# Substitutions in a minibinder against a type 11 methyltransferase domain protein

The target was a methyltransferase type 11 domain-containing protein from Betaproteobacteria: MSETREVPRATCELEQWVLTEIGKRRRSGEAVSAMLAGVGAEVQAQRMADAGARVLLLSDQPAAGRADIDCLPFATVGDGPLPHEPFDLILSQRTLCGMRYDEAKRRLRGLLQRLKIGGKLFISLYGIHSELGDHYADGSKLVSDRFAPVTPALAERYGLAGPVCLYSERNLFSLLMEAGGAVIKTSTSALGHVRGIAARI

The starting design was a helical minibinder of 75 residues: SLREKIIELLEELQELLKKADDPEFRRLIQEAIDRFKEALKNGDEANFKELYEQLKNNLEFFKKEFKEEKKKKKS

Backbone model:
């Protein structure tokens, strides 16, 4: 149906980690401010709001009206402040794969700066060991040099408009550390995609 | 104290650095050491529990990666 959504197993686990974290903070009596963008973000925004977060959804899709969810198009996001920052939590689902590693690092550094001290970034990226890595021209290159299209059939299925950088779990760990995050967790899904959690300290 | 526990974990990370051979892996370990030392220096006592948990998780990740590298070299 819509190219705005892909629901791999890794995405489901990452979403649960976010909801668990919201629940923990809310049970401690903390207000929770969160930002999210990427694959499945519209549905996940509703789940996060239901769990008690005040949500900023970055999406080009029209948003259903909820008082606890604000929606901004990606084009309005610059270097200036965003509503409700600094955030307790940020969820980035596959948002940084359409750029080179060094640009992803720079963008992640910016995301970490929007967190409170002790705030957490939850991120997923397309994996080099997933099906997307089959026949991927840059598969033997260092992650910093990867930027190539996947096969046309996979590009269509995943809604990928151009070249991507594909990541191993070690590549994600390096990316998060180099962007200035304290990495809490990384893992690789059954489908070969990667996800992780980093804190601002 | 919690500060002492954090220092103990940093010492474990330094020991792992001595054992690591891969230059990129060594760089990542060193970067983690530097970051957590700076956080310990600048943090107040109220933040040390969170810092400890983060450092413990980082150490666990690096230990896992180290074991995986040694397994691959033996196969």

The site on the target included a helix bearing Glu169, Arg170, Phe173, Ser174, Met177 and Glu178. Beside it lay the strand residues Ala182, Val183, Ile184, Thr186 and Ala199, and the loop residues Gly180, Gly181 and Ile201.

All structures and effects described here are model-based predictions, and none has been tested experimentally. Each variant was built from the incumbent, the best design up to that point, and compared with it. The first incumbent was the starting design, which could not be placed on the target with confidence.

## 1. F62V

When F62V was introduced into the incumbent, predicted binding to the target was weakened. The substitution replaced an aromatic ring in binder helix 3 with a small, β-branched side chain. Valine offers less nonpolar surface and is less at home in a helix, but neither design had a reliable pose in which to trace the loss. Phe62 was kept.

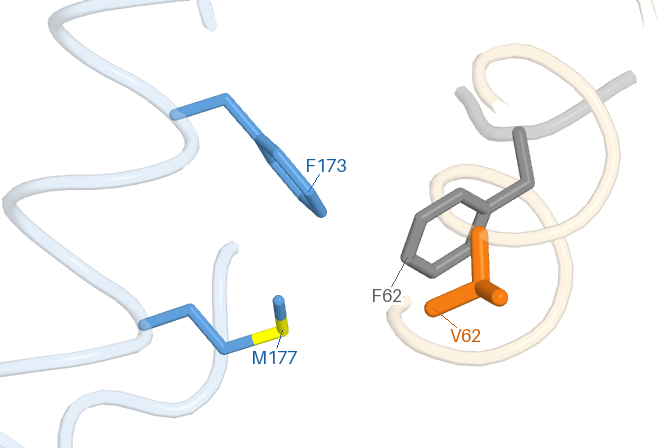
F62V near target Phe173 and Met177, with the old side chain in gray, the new one in orange and target residues in blue. Throughout, dashed lines are the polar contacts of just the one model drawn; the description keeps to bonds found in a majority of the models.

## 2. F25E

With F25E, modelled binding went down. This put a negative charge in place of a hydrophobic ring in binder helix 2. The variant's position on the target was as uncertain as the incumbent's, so contacts offered no explanation. The substitution was dropped.

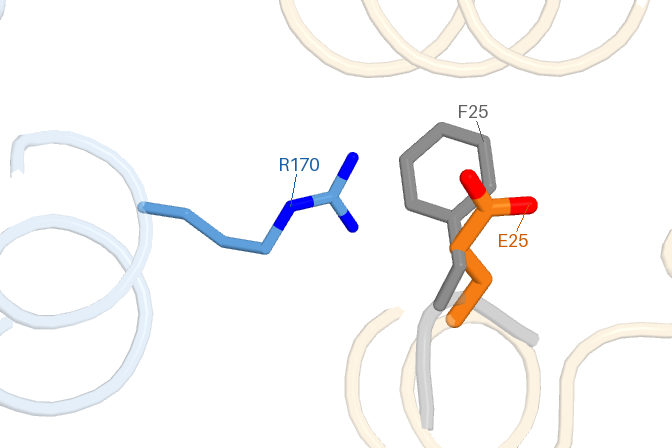
Binder position 25 in F25E, shown with target Arg170.

## 3. F25D

With F25D, predicted binding weakened. The shorter acid also failed to produce a well-defined complex. The two results together suggested that position 25 needed nonpolar character, perhaps for the binder's own packing. The starting design remained the incumbent.

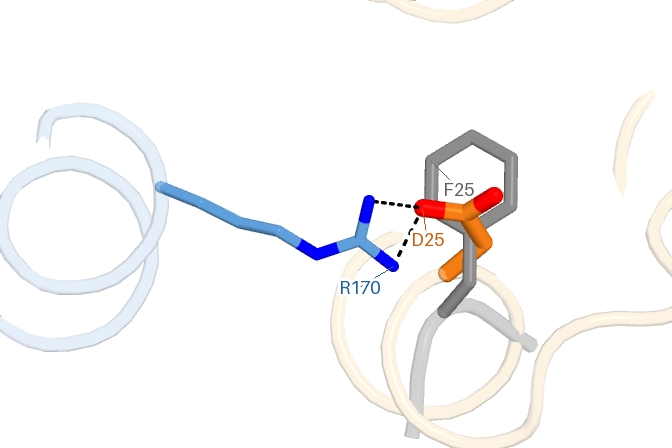
The F25D substitution alongside target Arg170.

## 4. R35F

The binder with R35F was predicted to outbind the incumbent by a wide margin. A credible complex now emerged, in which the new Phe35 of binder helix 2 rested against target Ala182 and Ile201.

Both of those side chains are nonpolar. Arginine pays a price to shed water against such a surface, whereas a phenyl ring covers it favorably, and this probably gave the binder an anchor. R35F was carried forward.

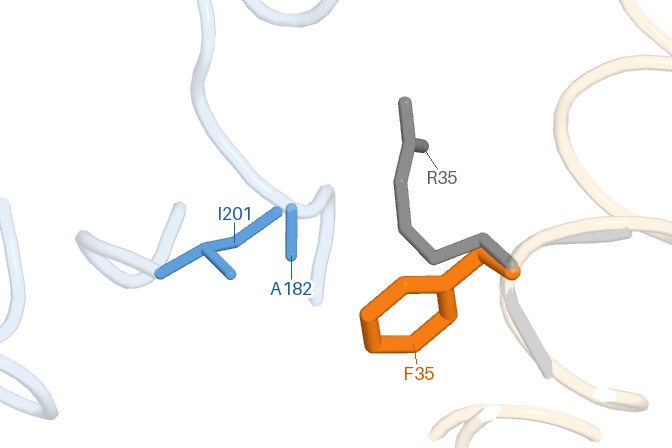
R35F with target Ala182 and Ile201, the two binders superimposed.

## 5. E50D, N58L and F61Y

Judged against the incumbent, E50D, N58L and F61Y together conferred greatly diminished binding in the model. The variant no longer had a dependable pose.

All three positions lay in binder helix 3 and had engaged the target. Glu50 had formed a salt bridge with target Lys120. Asn58 had lain against target Phe173 and hydrogen-bonded to the backbone of Val183, while Phe61 had covered target Glu169, Arg170 and Phe173. Aspartate shortened the acid's reach, leucine could not make the hydrogen bond, and tyrosine added a hydroxyl to a packed ring. Any of these might have contributed, and none was retained.

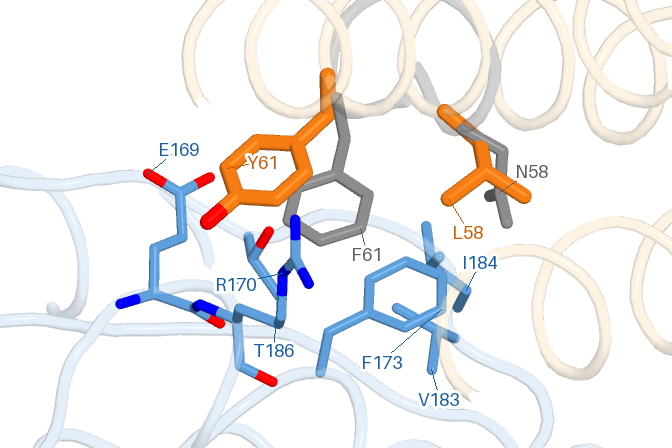
F61Y and N58L, with the two designs overlaid, near target Glu169, Arg170, Phe173, Val183, Ile184 and Thr186.

## 6. E31M

When E31M was introduced, computed binding improved. Glu31 in binder helix 2 had only grazed target Met177, whereas Met31 packed against it. A flexible, nonpolar side chain can mold itself to another methionine without burying a charge, which plausibly accounted for the gain. This variant became the incumbent.

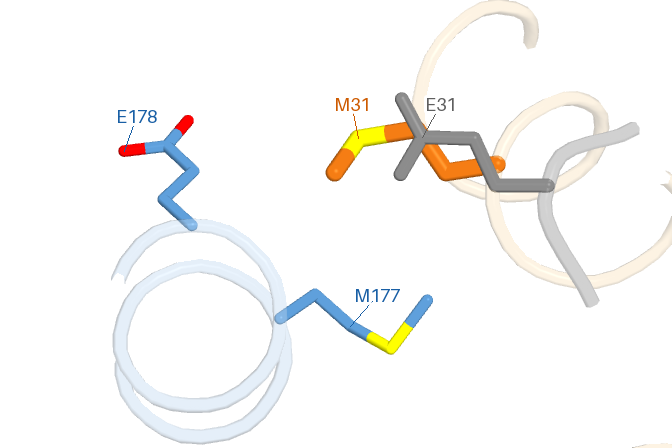
E31M beside target Met177 and Glu178.

## 7. S75A

Under S75A, predicted binding stayed about where it was. Position 75 was the binder's C-terminal residue, and neither serine nor alanine made lasting contact with the target from there. The incumbent kept Ser75.

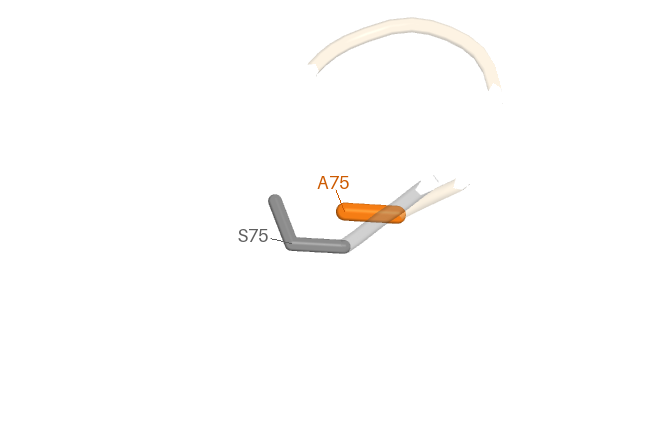
S75A, with no target residue near enough to be drawn.

## 8. L28V

With L28V, modelled binding weakened sharply. Leu28 in binder helix 2 had packed against target Ser174 and Met177. Val28 touched Phe173 and Ser174 but no longer reached Met177. Valine is shorter and branches next to the backbone, so it probably filled this space less well despite being hydrophobic. Leu28 stayed.

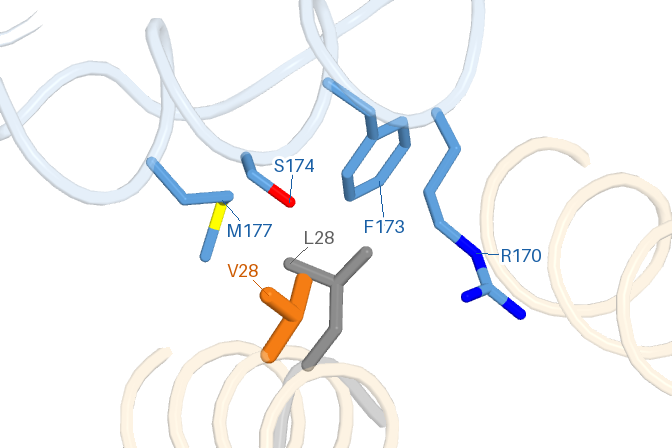
L28V among target Arg170, Phe173, Ser174 and Met177.

## 9. L28N

The binder with L28N was predicted to underperform the incumbent severely. Asn28 made a hydrogen bond to target Ser174 in place of leucine's packing on Ser174 and Met177. Farther away, binder Gln54 lost both its packing on target Val183 and its hydrogen bond to that residue's backbone.

A new polar contact was apparently poor compensation for the nonpolar fit. Taken with the valine result, this suggested that both the shape and the hydrophobicity of leucine mattered. The variant was set aside.

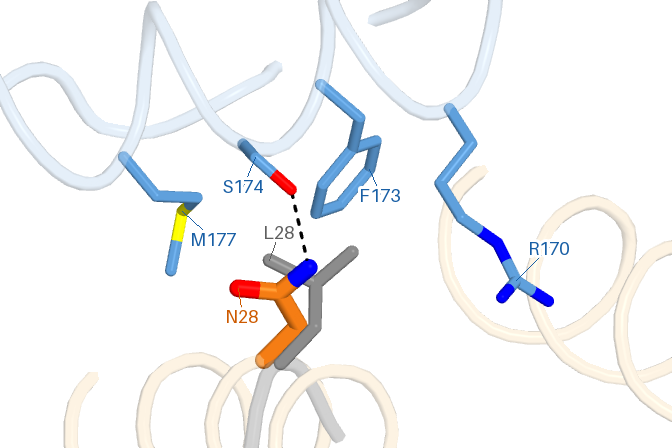
L28N and the surrounding target residues Arg170, Phe173, Ser174 and Met177.

## 10. F25L

Relative to the incumbent, F25L conferred improved predicted binding. Phe25 had lain against target Arg170. Leu25 only brushed it, and binder Leu28 now packed on that arginine. Binder Glu69 lost a salt bridge with Arg170, but binder Glu24 was no longer close to the like charge of target Glu178.

The smaller side chain may have let helix 2 settle more comfortably and eased that repulsion. Unlike the two acids tried here, leucine also kept the position nonpolar. F25L was carried forward.

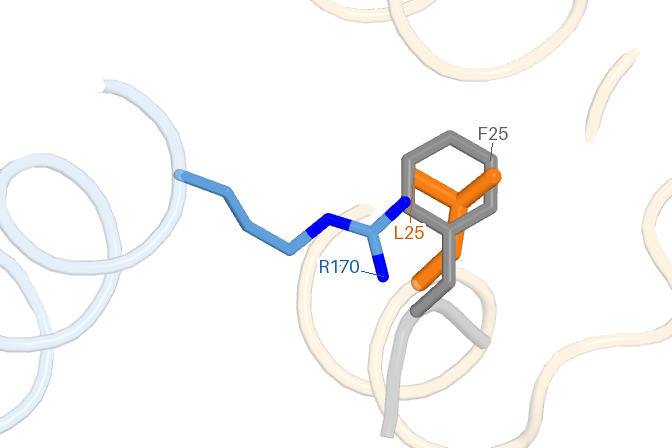
F25L next to target Arg170.

## 11. N58S

When N58S was introduced, computed binding was greatly weakened. Binder Asn58 had packed on target Phe173 while hydrogen-bonding to the Val183 backbone. Ser58 made only glancing contact with either. Binder Met31 gained packing on target Glu178, but helix 3 lost the salt bridge from Glu50 to target Lys120 and the contacts from Gln54 to target Val183.

Serine was probably too short to serve both the ring and the strand backbone. The leucine tried earlier also lacked asparagine's amide, although it had come with other substitutions. Asn58 was kept.

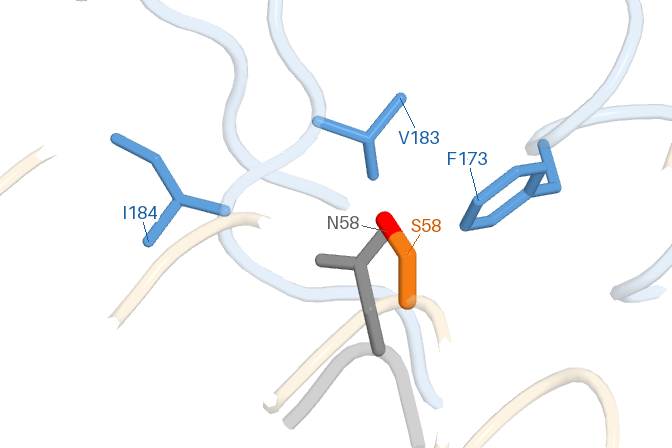
N58S with target Phe173, Val183 and Ile184.

## 12. F61I

With F61I, predicted binding went down steeply. Binder Phe61 had spanned target Glu169, Arg170 and Phe173, and with isoleucine there the binder could no longer be placed reliably.

A flat ring can lie across the aliphatic stems of charged residues and meet another aromatic ring at the same time. A compact, branched side chain presumably could not. The earlier tyrosine variant had lost its pose too, though F61Y was not tested alone. Phe61 remained.

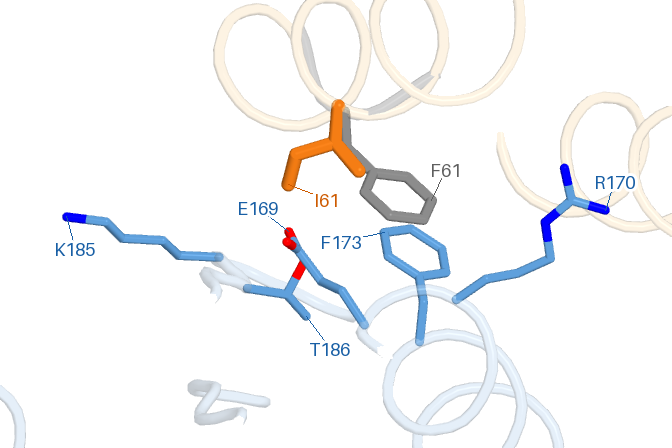
F61I, with the two designs superimposed, near target Glu169, Arg170, Phe173, Lys185 and Thr186.

## 13. D22E

With D22E, modelled binding held roughly steady. From the loop before binder helix 2, both Asp22 and Glu22 formed a salt bridge with target Arg170. The loop and the long arginine side chain could probably absorb the extra methylene group. The incumbent retained Asp22.

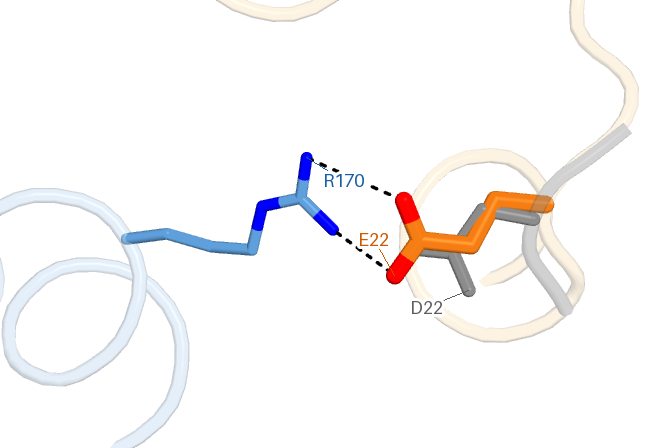
D22E alongside target Arg170.

## 14. L51I

The binder with L51I fell far short of the incumbent in predicted binding. Neither residue at this position in binder helix 3 touched the target consistently, so direct contacts did not explain the result. Nearby, however, binder Glu50 lost its salt bridge with target Lys120, and binder Gln54 lost its hydrogen bond and packing at target Val183.

Moving the branch next to the backbone may have disturbed the helix or its fit within the binder, shifting its neighbors. Leu51 was kept.

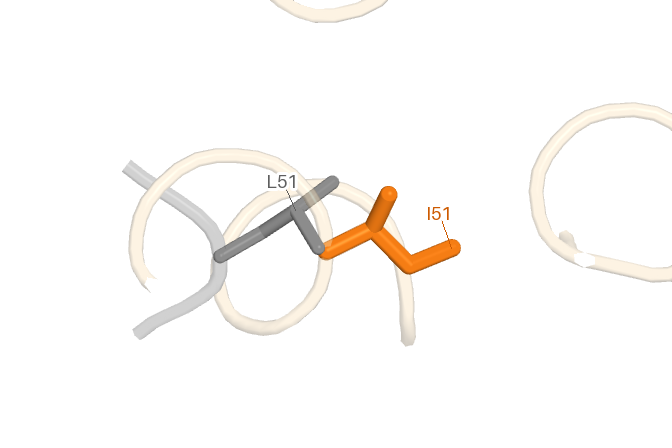
L51I, with no target residue close enough to appear.

## 15. L28I, F62L and S75A

Judged against the incumbent, L28I, F62L and S75A conferred greatly diminished predicted binding. Binder Leu28 had packed on target Arg170, Phe173 and Ser174, and Ile28 kept only the first two. Binder Phe62 had met target Phe173, whereas Leu62 had no persistent contact. Position 75 still made none. Binder Met31 picked up target Glu178, but the helix 3 contacts from Glu50 to target Lys120 and from Gln54 to target Val183 disappeared.

S75A had been neutral alone, which pointed toward the other two substitutions. Both positions had already responded badly to replacement, but their shares of this loss could not be separated. None of the three was adopted.

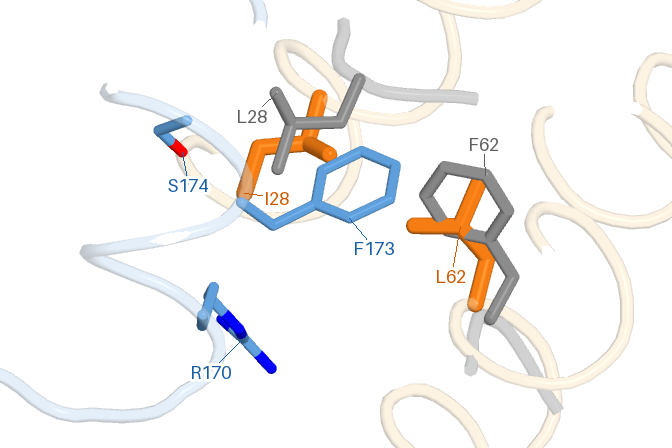
L28I and F62L with target Arg170, Phe173 and Ser174.

## 16. E24D, A32V and Q54I

When E24D, A32V and Q54I were introduced together, computed binding improved. In binder helix 2, Glu24 had hydrogen-bonded to target Ser174, whereas Asp24 formed a salt bridge with Arg170. Ala32 had scarcely reached target Met177, and the larger Val32 packed on both Phe173 and Met177. In helix 3, Gln54 had hydrogen-bonded to the target's Val183 backbone and packed on Val183 and Ile184. Ile54 gave up that bond and lay against Ala182 and Ile184.

Elsewhere, binder Leu28 and Phe35 gained packing on target Met177, and binder Met31 on target Glu178. Leu28 left target Arg170, binder Glu50 lost its bridge to target Lys120, and binder Asn57 lost a hydrogen bond to the target's Ile184 backbone.

Fuller nonpolar packing and the new charge pair may have outweighed the lost polar contacts, but no single substitution could be credited. All three were carried forward.

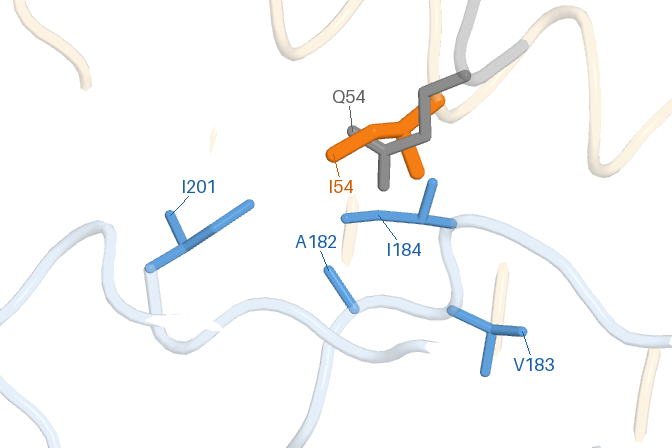
Q54I with target Ala182, Val183, Ile184 and Ile201.

## 17. N47M

Under N47M, predicted binding stayed essentially put. Asn47 in binder helix 3 had made no regular contact, while Met47 reached target Ile201. The added packing lay at the rim of the interface and may have been too slight to repay the ordering of a flexible side chain. Asn47 was retained.

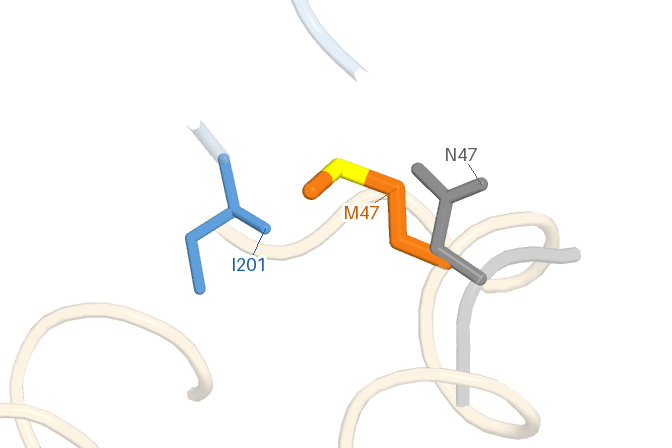
N47M beside target Ile201.

## 18. E12Q

With E12Q, modelled binding held about steady. Position 12 lay in binder helix 1 and had no stable target contact as either acid or amide, so removing its charge presumably mattered little. The incumbent was unchanged.

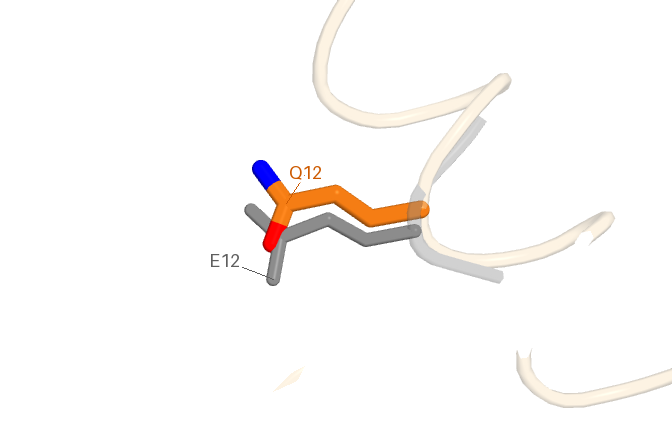
E12Q, with no target residue within drawing range.

## The resulting design

The best design overall was variant 16, carrying E24D, F25L, E31M, A32V, R35F and Q54I: SLREKIIELLEELQELLKKADDPDLRRLIQMVIDFFKEALKNGDEANFKELYEILKNNLEFFKKEFKEEKKKKKS

Its predicted binding was far better than that of the starting design, and its interface was modelled with confidence.

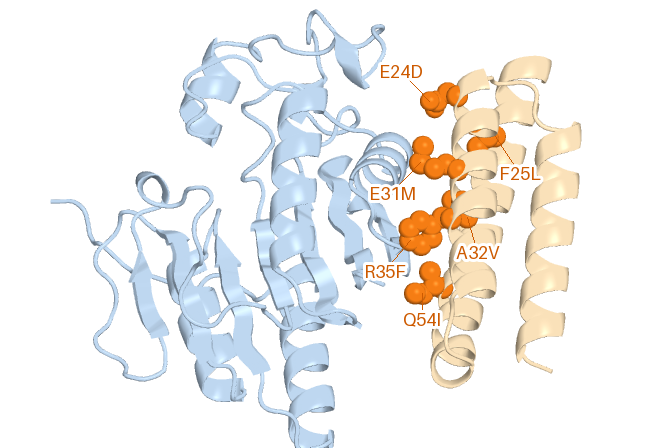
The whole final complex, with the target in pale blue, the binder in pale orange and side chains that differ from the start as orange spheres.

## What the target wants from a binder

The predictions favored broad nonpolar coverage of target Phe173, Met177 and the adjoining strand, supplied by binder helices 2 and 3. The largest gain came from phenylalanine at binder position 35, which ended up against target Met177, Gly181 and Ala182. Leucine was preferred at binder position 28, against target Phe173, Ser174 and Met177, and methionine at 31, against target Met177 and Glu178. Binder Val32 and Ile54 extended this surface, although they were only tested as part of a group. Leucine suited binder positions 25 and 51, which in the final model packed on target Arg170 and Ile201, respectively.

Around target Phe173, the models favored keeping phenylalanine at binder positions 61 and 62. They also favored asparagine at 58, where it could both pack on the ring and hydrogen-bond to the target's Val183 backbone.

Complementary charges lined the edge. Binder Asp22, Asp24 and Glu65 paired with target Arg170, and either acid served at position 22. Binder Arg27 paired with target Glu178 and binder Lys64 with target Glu169, though neither was varied.

The predictions argued against acids at binder positions 25 and 31, arginine at 35, shorter or polar residues at 28, and serine at 58. They also disfavored β-branched replacements at 28, 51, 61 and 62, so hydrophobicity without the matching shape appeared insufficient. The substitutions tried at 12, 47 and 75 made little predicted difference.